Tuning an antibody Fv against a plant TFIIB

The target is a TFIIB transcription factor from Cannabaceae, possibly a single domain of it: MNNRAVKAAQEAFWNAKMLHIGTESYMAAIIYIITQLSDDKKPLKDISVATGVAEETIIDSYRRLYPFVSRIIPKWYSKEEDLKNLRCPRSRAKTEAGIYRSF

The starting binder is an antibody Fv: VH: EVKLVESGGGLVQPGGSLRLSCATSGFKIEFFGMAWVRQPPGKALEWLAFIRPGYPEDTTDYSASVKGRFTISRDNSQSILYLQMNTLRAEDSATYYCARIEIYGPIKDYWGQGTLVTVSA VL: QVLMTQTPLSLPVSLGDQASISCRSSQSLVDEYGYNYLEWYLQKPGQSPKLLIYKASRRASGVPDRFSGSGSGTDFTLKISRVEAEDLGVYYCFQRFYEPGTFGGGTKLEIK

Computed backbone of the complex, before any changes:
């Protein structure tokens, strides 16, 4: 990650901590979100290898933080319009039976 | 310490209304998924209603048995979860539990003790 | 709504026995990453339910290792390797992978 992205990740981690919605274990998920908001999107596996955090843990943490992205991601790093373009597996998808996936 | 306490149960006539409250402490309810679950005496658990954080806003879902009659809501500033129950029927008689359910992440659930609702003519 | 079918409805055991409880869902509970979103709860007599297993096979905090979950897709099993008196009660499988969440009908684990 470049210096701009590193600063944004540190600030987002602090914001999550101050809101009592994040712990030190969430840093890998915050890094993942920061890369997804950039032009150099990193796959989940790359973040897992670089941080030593299992992919499952990163995805669970991402899903946990996703509702709060507008409160934790610095406004100077990403605009609200760009935050709405984040893809999170918790989006609902209608099946043929009309059943929605809730995560 | 996380704590949930249901209240507002009691005897009500068919067609009546009742509002259940779940007083919470030890966490900020706006950051968690919260559910209502009921259990008629001697019968299985039934998931009723769920409210969870979402982006840009919270989402809710309901079981088919109560959709359109029951409404889940919360007052985040007072840390209270609500269940508004309208058009009550005899089959709504049960013990009603509130629960904090993680959407993702932490692997610990929290439940209240339950409050009894009896719908009787 | 997703139908969750548990068998058996009642499971009499002696202390120290192995117990096995089955749950079948009407829809697959596996996500795009291969994780199965099936939970097991225990409700002891006179108590609120408590989570035992999540993601089909992961023990919740404080749950003894004699509890194990397995299965994938639509077929799931909870096993108790050596039943203790504190394990008695009603076991429920549960999914909230689809809205609304749904419980199975329960399996009562009781002494012979």
């Amino acid at each position: 990650m470049n210096n701009r992205a590193v600063k944004a990740a540190q600030e987002a981690f602090w914001n999550a901590k101050m809101l009592h919605i994040g712990t030190e274990s969430y840093m890998a998920a915050i890094i993942y979100i920061i890369t997804q908001l950039s032009d150099d999107k990193k796959p989940l596996k790359d973040i897992s290898v670089a941080t030593g955090v299992a992919e499952e843990t990163i995805i669970d943490s991402y899903r946990r933080l996703y509702p709060f992205v507008s409160r934790i991601i610095p406004k100077w790093y990403s605009k609200e319009e760009d935050l709405k373009n984040l893809r999170c597996p918790r989006s609902r998808a209608k099946t043929e039976a009309g059943i929605y996936r809730s995560f | 310490e996380v704590k949930l306490v249901e209240s507002g149960g009691g005897l009500v006539q068919p067609g009546g209304s009742l509002r259940l409250s779940c007083a919470t402490s030890g966490f900020k309810i706006e950051f968690f998924g919260m559910a209502w679950v009921r259990q008629p005496p001697g019968k299985a658990l039934e998931w009723l209603a769920f409210i969870r954080p979402g982006y840009p806003e919270d989402t809710t879902d309901y079981s088919a048995s109560v959709k359109g009659r029951f409404t889940i809501s919360r007052d985040n500033s007072q840390s209270i979860l609500y269940l508004q129950m309208n058009t009550l029927r005899a089959e709504d008689s049960a013990t009603y539990y509130c629960a904090r359910i993680e959407i993702y992440g932490p692997i610990k659930d929290y439940w209240g003790q339950g409050t009894l609702v009896t719908v009787s003519a | 709504q997703v139908l969750m079918t548990q068998t058996p409805l009642s499971l009499p055991v002696s202390l120290g026995d192995q117990a096995s409880i089955s749950c079948r869902s009407s829809q697959s509970l596996v996500d795009e990453y291969g994780y199965n979103y099936l939970e097991w709860y225990l409700q002891k007599p006179g108590q609120s339910p408590k989570l035992l297993i999540y993601k089909a096979s992961r023990r919740a905090s404080g749950v003894p290792d004699r509890f194990s979950g397995s299965g994938s897709g639509t077929d799931f099993t909870l096993k108790i390797s050596r039943v203790e008196a504190e394990d008695l009660g009603v076991y429920y499988c549960f999914q909230r992978f689809y809205e609304p969440g749904t419980f199975g009908g329960g399996t009562k684990l009781e002494i012979k």

Binder residues are marked HC (heavy chain) or LC (light chain) and numbered sequentially along each chain, while unmarked residues belong to the target. Every structure and shift in binding here is computed, and none has been checked by measurement.

The site includes acidic Glu56 and Asp60, basic Arg63 and Arg64, a largely nonpolar patch from Tyr66 to Val69, and a loop ending at Phe103. Each variant is compared with the best design so far, called the template.

What is your call on HC p.Tyr55His with LC p.Tyr35Leu and LC p.Tyr98Arg: keep, cut, or indifferent?

Result: Cut; predicted binding worsens. HC Tyr55 lies against Tyr66, Pro67, Val69, Leu83 and Lys84 and hydrogen-bonds to Glu80, whereas the smaller histidine reaches only Tyr66, Pro67 and Val69. LC Leu35 still meets Glu56, and LC Arg98 trades Ile99 and Arg101 for Phe103. The whole binder also shifts, and no single change can be blamed.

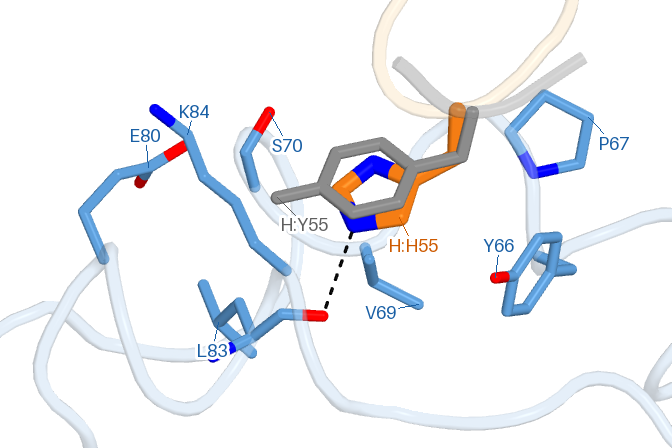
HC p.Tyr55His near Tyr66, Pro67 and Glu80, with the old side chain gray, the new one orange and target residues blue. The close-ups each come from a single predicted structure, whose polar contacts are dashed; a bond that most other predictions lack is treated as absent in the text.

You plan to introduce HC p.Tyr55Phe. What happens to binding?

Result: Predicted binding stays about level, and the template stands. Phenylalanine keeps the packing but lacks the hydroxyl that bonds to Glu80. Elsewhere, HC Glu102 loses its salt bridge to Arg64. The ring seems to matter more than its hydroxyl.

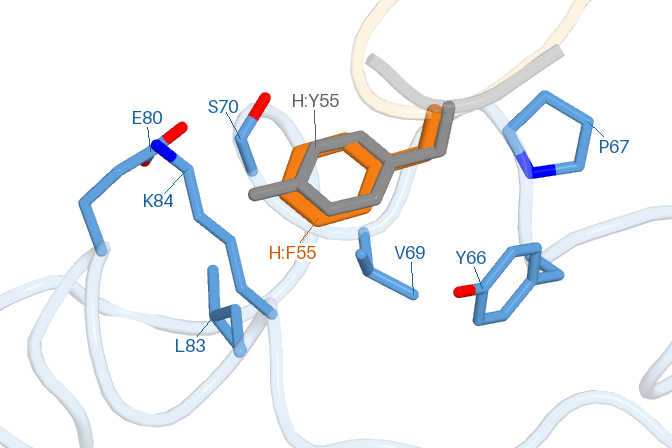
HC p.Tyr55Phe among Tyr66, Val69, Glu80 and Leu83.

Does HC p.Tyr104Lys improve complementarity with the target?

Result: No, modelled binding worsens. The tyrosine rests on Asp60, Arg63, Arg64 and Phe103, while lysine turns to Tyr26, and the HC Glu102 bridge to Arg64 disappears. A flat ring probably suits these arginines better than another positive charge does.

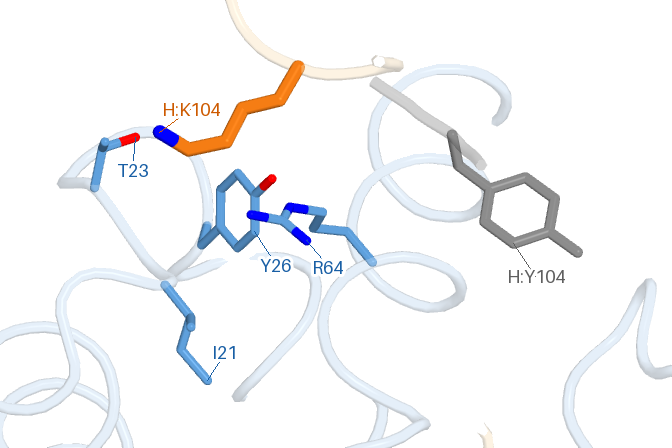
HC p.Tyr104Lys near Tyr26 and Arg64, with the old binder overlaid on the new pose.

Suppose you swap in HC p.Phe32Gln and LC p.Tyr35Phe. Is that an upgrade?

Result: No, a predicted downgrade. HC residue 32 only grazes Arg64 either way, and the LC ring stays on Glu56. However, HC Glu30 loses its salt bridge to Arg71, and HC Phe31 its backbone hydrogen bond to Arg64. Glutamine may unsettle that loop, though its effect is not isolated.

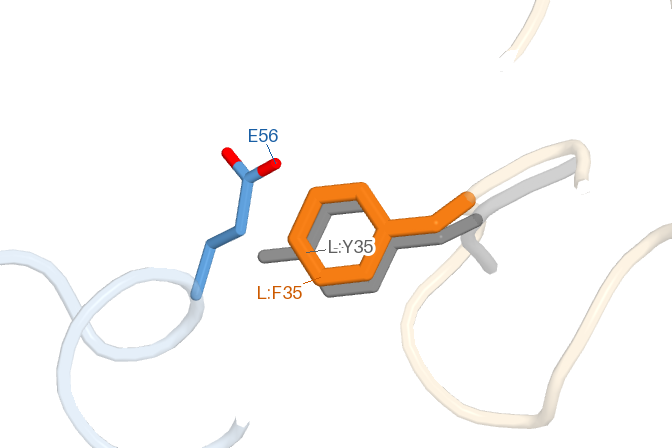
LC p.Tyr35Phe beside Glu56.

Keep, cut, or indifferent: how do you judge LC p.Tyr37Phe?

Result: Keep; computed binding improves, and this becomes the template. Removing the hydroxyl costs a hydrogen bond to Arg63 but preserves contact with Phe103. HC Phe32 now settles against Arg64 and HC Ile103 against Phe103, suggesting that closer packing outweighs the lost bond.

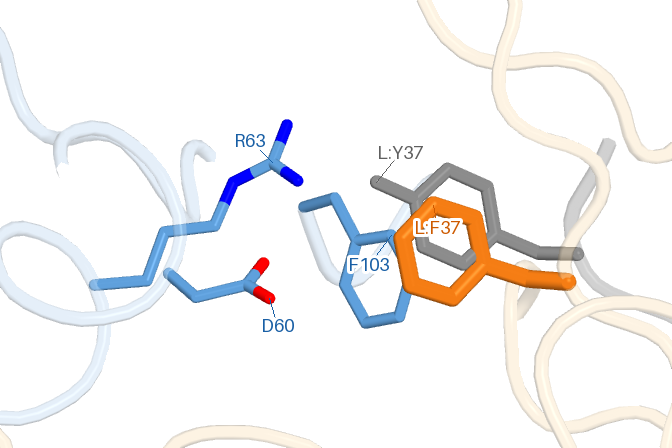
LC p.Tyr37Phe with Asp60, Arg63 and Phe103.

What happens to binding if you introduce LC p.Arg58Tyr?

Result: Predicted binding falls sharply. Arginine forms a salt bridge with Glu56, while neutral tyrosine finds no lasting partner. HC Phe32 also loses its packing against Arg64. This acidic spot appears to need a positive charge opposite it.

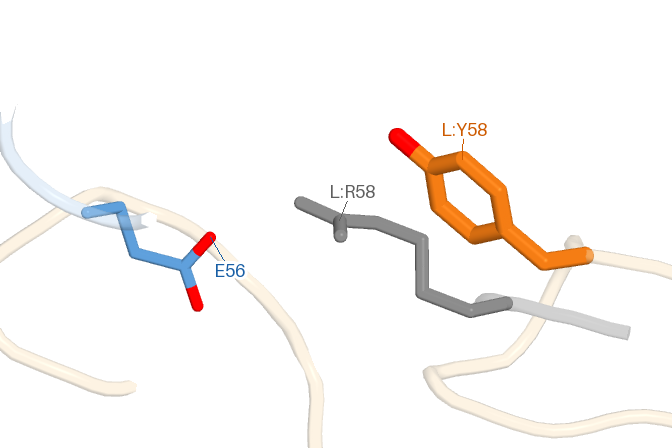
LC p.Arg58Tyr and Glu56.

Do HC p.Phe31Lys, LC p.Phe37Trp and LC p.Arg96Asn improve the fit?

Result: No, predicted binding is far worse. In the template, HC Phe31 nestles against Leu19, Phe68 and Arg71, LC Phe37 meets Phe103, and the LC Arg96 backbone bonds to Ser102. The variant cannot be placed reliably, so its contacts offer no explanation.

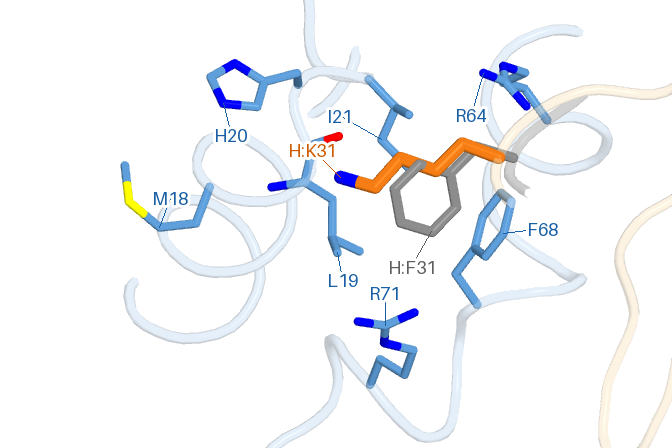
HC p.Phe31Lys overlaid on the template's pose, near Leu19, Phe68 and Arg71.

Would swapping in HC p.Phe32Tyr be an upgrade?

Result: No, more of a wash in the prediction. Phenylalanine leans on Arg64 and tyrosine merely brushes it, so that contact probably contributes little. The template is unchanged.

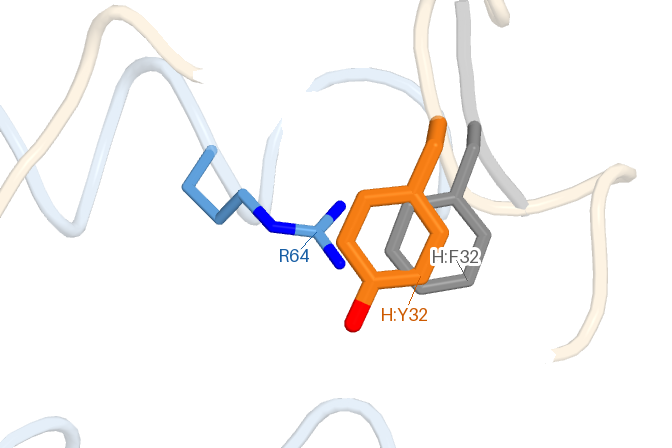
HC p.Phe32Tyr beside Arg64.

What is your call on HC p.Tyr104Trp with LC p.Tyr33Asn?

Result: Cut; modelled binding worsens. Tryptophan covers the same target residues as HC Tyr104, but asparagine hardly reaches Ile59, where LC Tyr33 packs. Uncovering that nonpolar side chain is a plausible cost, although the bulkier tryptophan could also contribute.

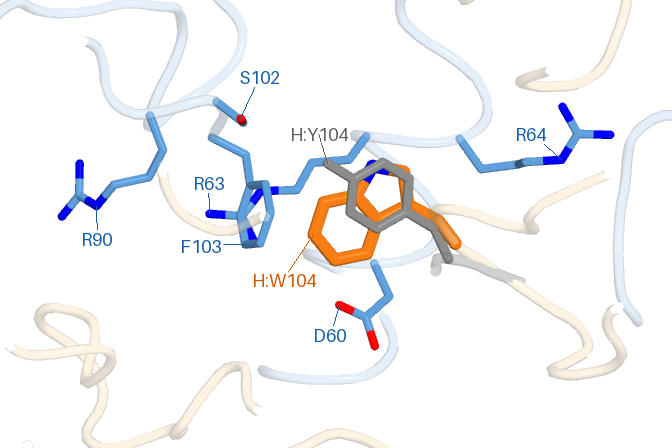
HC p.Tyr104Trp among Asp60, Arg63, Arg64 and Phe103.

You introduce HC p.Gly54Trp, LC p.Tyr33Glu and LC p.Phe97Trp. Where does binding go?

Result: Computed binding drops steeply, and no trustworthy pose emerges. In the template, HC Gly54 skims Pro67 and Arg90, LC Tyr33 covers Ile59, and LC Phe97 lies against Arg101 and Phe103. Crowding by the tryptophans, or a charge beside Ile59, are only guesses at the cause.

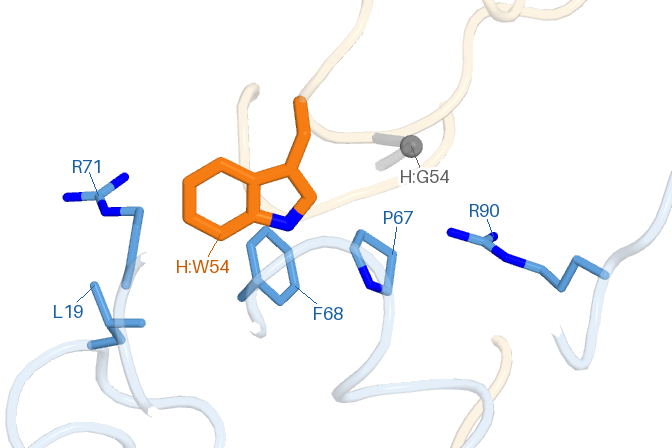
HC p.Gly54Trp overlaid on the template's pose, near Pro67, Phe68 and Arg90.

Is complementarity improved by HC p.Phe31Glu, HC p.Tyr55Asp and LC p.Phe37Trp?

Result: No, predicted binding worsens greatly. HC Glu31 keeps the backbone bond to Arg64 but leaves Leu19, Phe68 and Arg71 for Ile21. HC Asp55 exchanges the ring's broad packing for hydrogen bonds to Pro67 and Ser70 and a salt bridge to Arg71, which HC Glu30 gives up. LC Trp37 still meets Phe103. Polar bonds seem a poor substitute for covering the nonpolar patch.

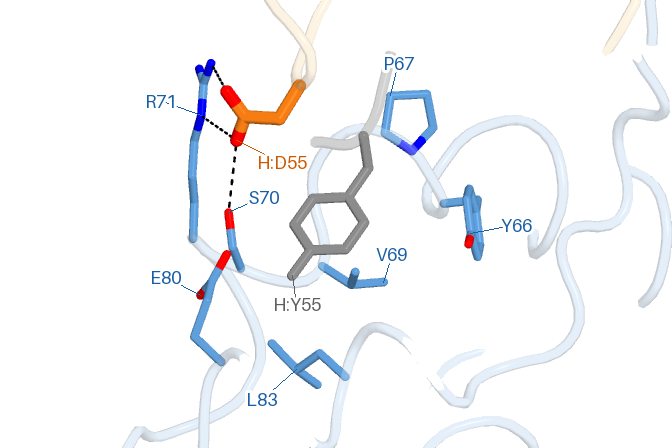
HC p.Tyr55Asp with Pro67, Ser70 and Arg71.

Suppose someone swaps in HC p.Ile101Leu and LC p.Phe97Leu. Is that an upgrade?

Result: Yes, a predicted upgrade, and both enter the template. LC residue 97 gives up Arg101, Phe103 and a backbone bond with Ser102 to pack against Ser91, Arg92 and Ala93. LC Tyr33 gains Arg63, while HC Ile103 and HC Tyr104 release Phe103. HC residue 101 has no steady target contact before or after but could act indirectly, so the credit belongs to the pair.

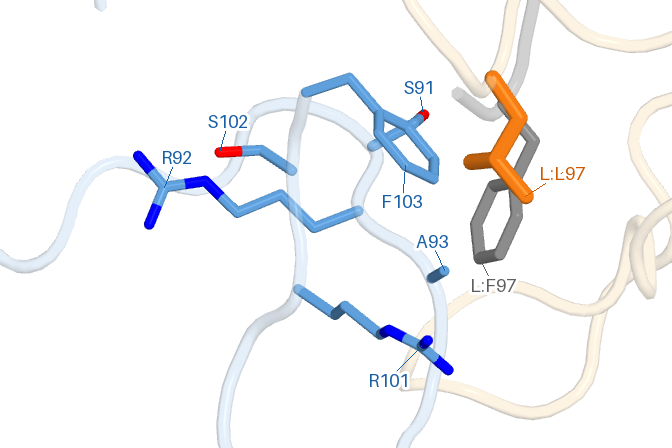
LC p.Phe97Leu with Ser91, Arg92, Ala93, Arg101 and Phe103.

Keep, cut, or indifferent for HC p.Tyr55Lys with LC p.Phe37His?

Result: Cut; expected binding weakens. Lysine retains Tyr66 and Val69 and bonds to the Leu83 backbone, but loses the rest of the tyrosine's contacts. Histidine scarcely reaches Ser91, on which LC Phe37 now rests. Thinner packing at either position could be responsible.

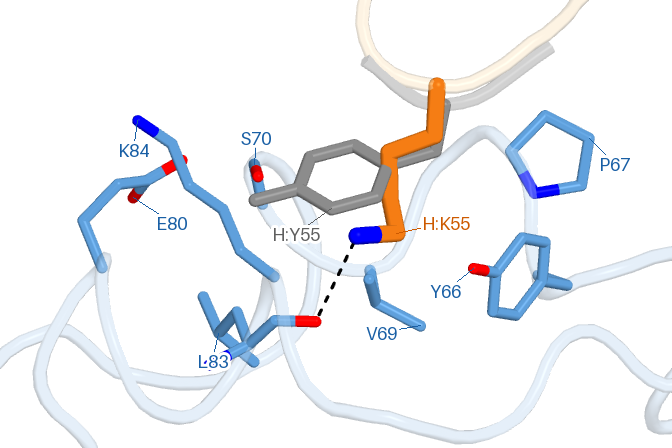
HC p.Tyr55Lys among Tyr66, Val69, Glu80 and Leu83.

What happens to binding with HC p.Phe31Leu, HC p.Phe32Tyr and HC p.Thr59Gly?

Result: Predicted binding increases, and all three join the template. HC Leu31 keeps Phe68 and the backbone bond to Arg64 but drops Leu19, Ile21 and Arg71. HC Tyr32, neutral on its own earlier, loosens contact with Arg64, and HC residue 59 has no stable partner in either form. The contacts do not explain this gain.

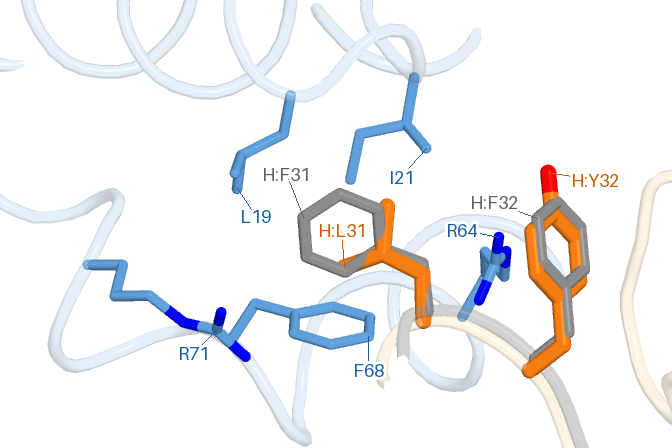
HC p.Phe31Leu and HC p.Phe32Tyr near Leu19, Arg64 and Phe68.

Do HC p.Gly54Ser and LC p.Asp31Arg make a better match for the target?

Result: No, computed binding is much worse. LC Asp31 pairs with Arg63, whereas the arginine ends up against Trp14 in a different pose. HC Ser54 loses glycine's light touch on Pro67. Repulsion from Arg63 is a likely cause, though serine may also strain its loop.

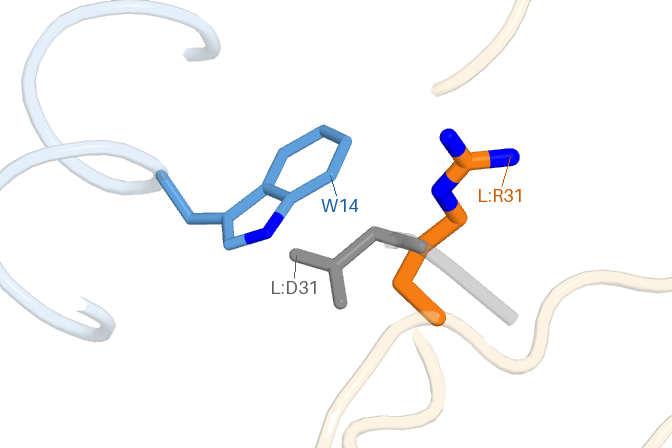
LC p.Asp31Arg near Trp14, with the old binder overlaid on the new pose.

The best design overall, predicted to bind far better than the start, is: VH: EVKLVESGGGLVQPGGSLRLSCATSGFKIELYGMAWVRQPPGKALEWLAFIRPGYPEDGTDYSASVKGRFTISRDNSQSILYLQMNTLRAEDSATYYCARLEIYGPIKDYWGQGTLVTVSA VL: QVLMTQTPLSLPVSLGDQASISCRSSQSLVDEYGYNFLEWYLQKPGQSPKLLIYKASRRASGVPDRFSGSGSGTDFTLKISRVEAEDLGVYYCFQRLYEPGTFGGGTKLEIK

It carries HC p.Phe31Leu, HC p.Phe32Tyr, HC p.Thr59Gly, HC p.Ile101Leu, LC p.Tyr37Phe and LC p.Phe97Leu.

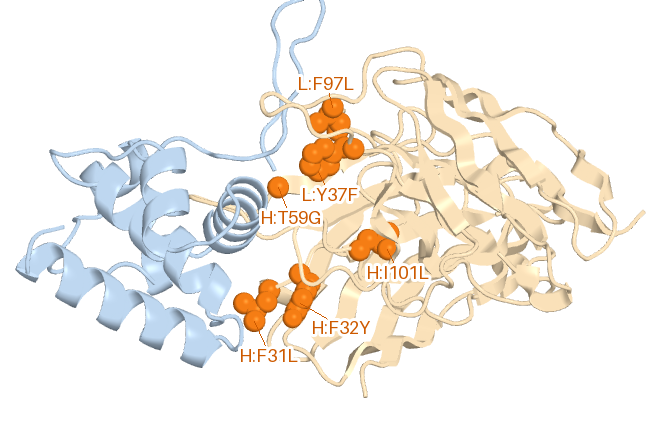
The final complex, with the target pale blue, the binder pale orange and side chains that differ from the start as orange spheres.

The predictions favor a tyrosine or phenylalanine ring at HC 55 over the Tyr66 patch, and tyrosine at HC 104 against Arg63, Arg64 and Ser91. Around these they favor nonpolar side chains of moderate size: HC Leu31 on Phe68, LC Phe37 on Ser91, and LC Leu97 along Ser91 to Ala93, although both leucines are tested only alongside other changes. LC Tyr33 supplies a ring over Ile59.

They also favor matched charges, with LC Lys55 and LC Arg58 facing the acidic Glu56 region, LC Asp31 facing Arg63, HC Glu102 facing Arg64, and LC Glu32 facing Arg87 and Arg92. They argue against breaking the LC Arg58 salt bridge or placing lysine at HC 104. Less certainly, since the evidence comes from combined changes, they discourage charges at HC 31 or HC 55, small polar residues at LC 33, tryptophan at LC 37, reversing the charge of LC Asp31, and replacing HC Gly54.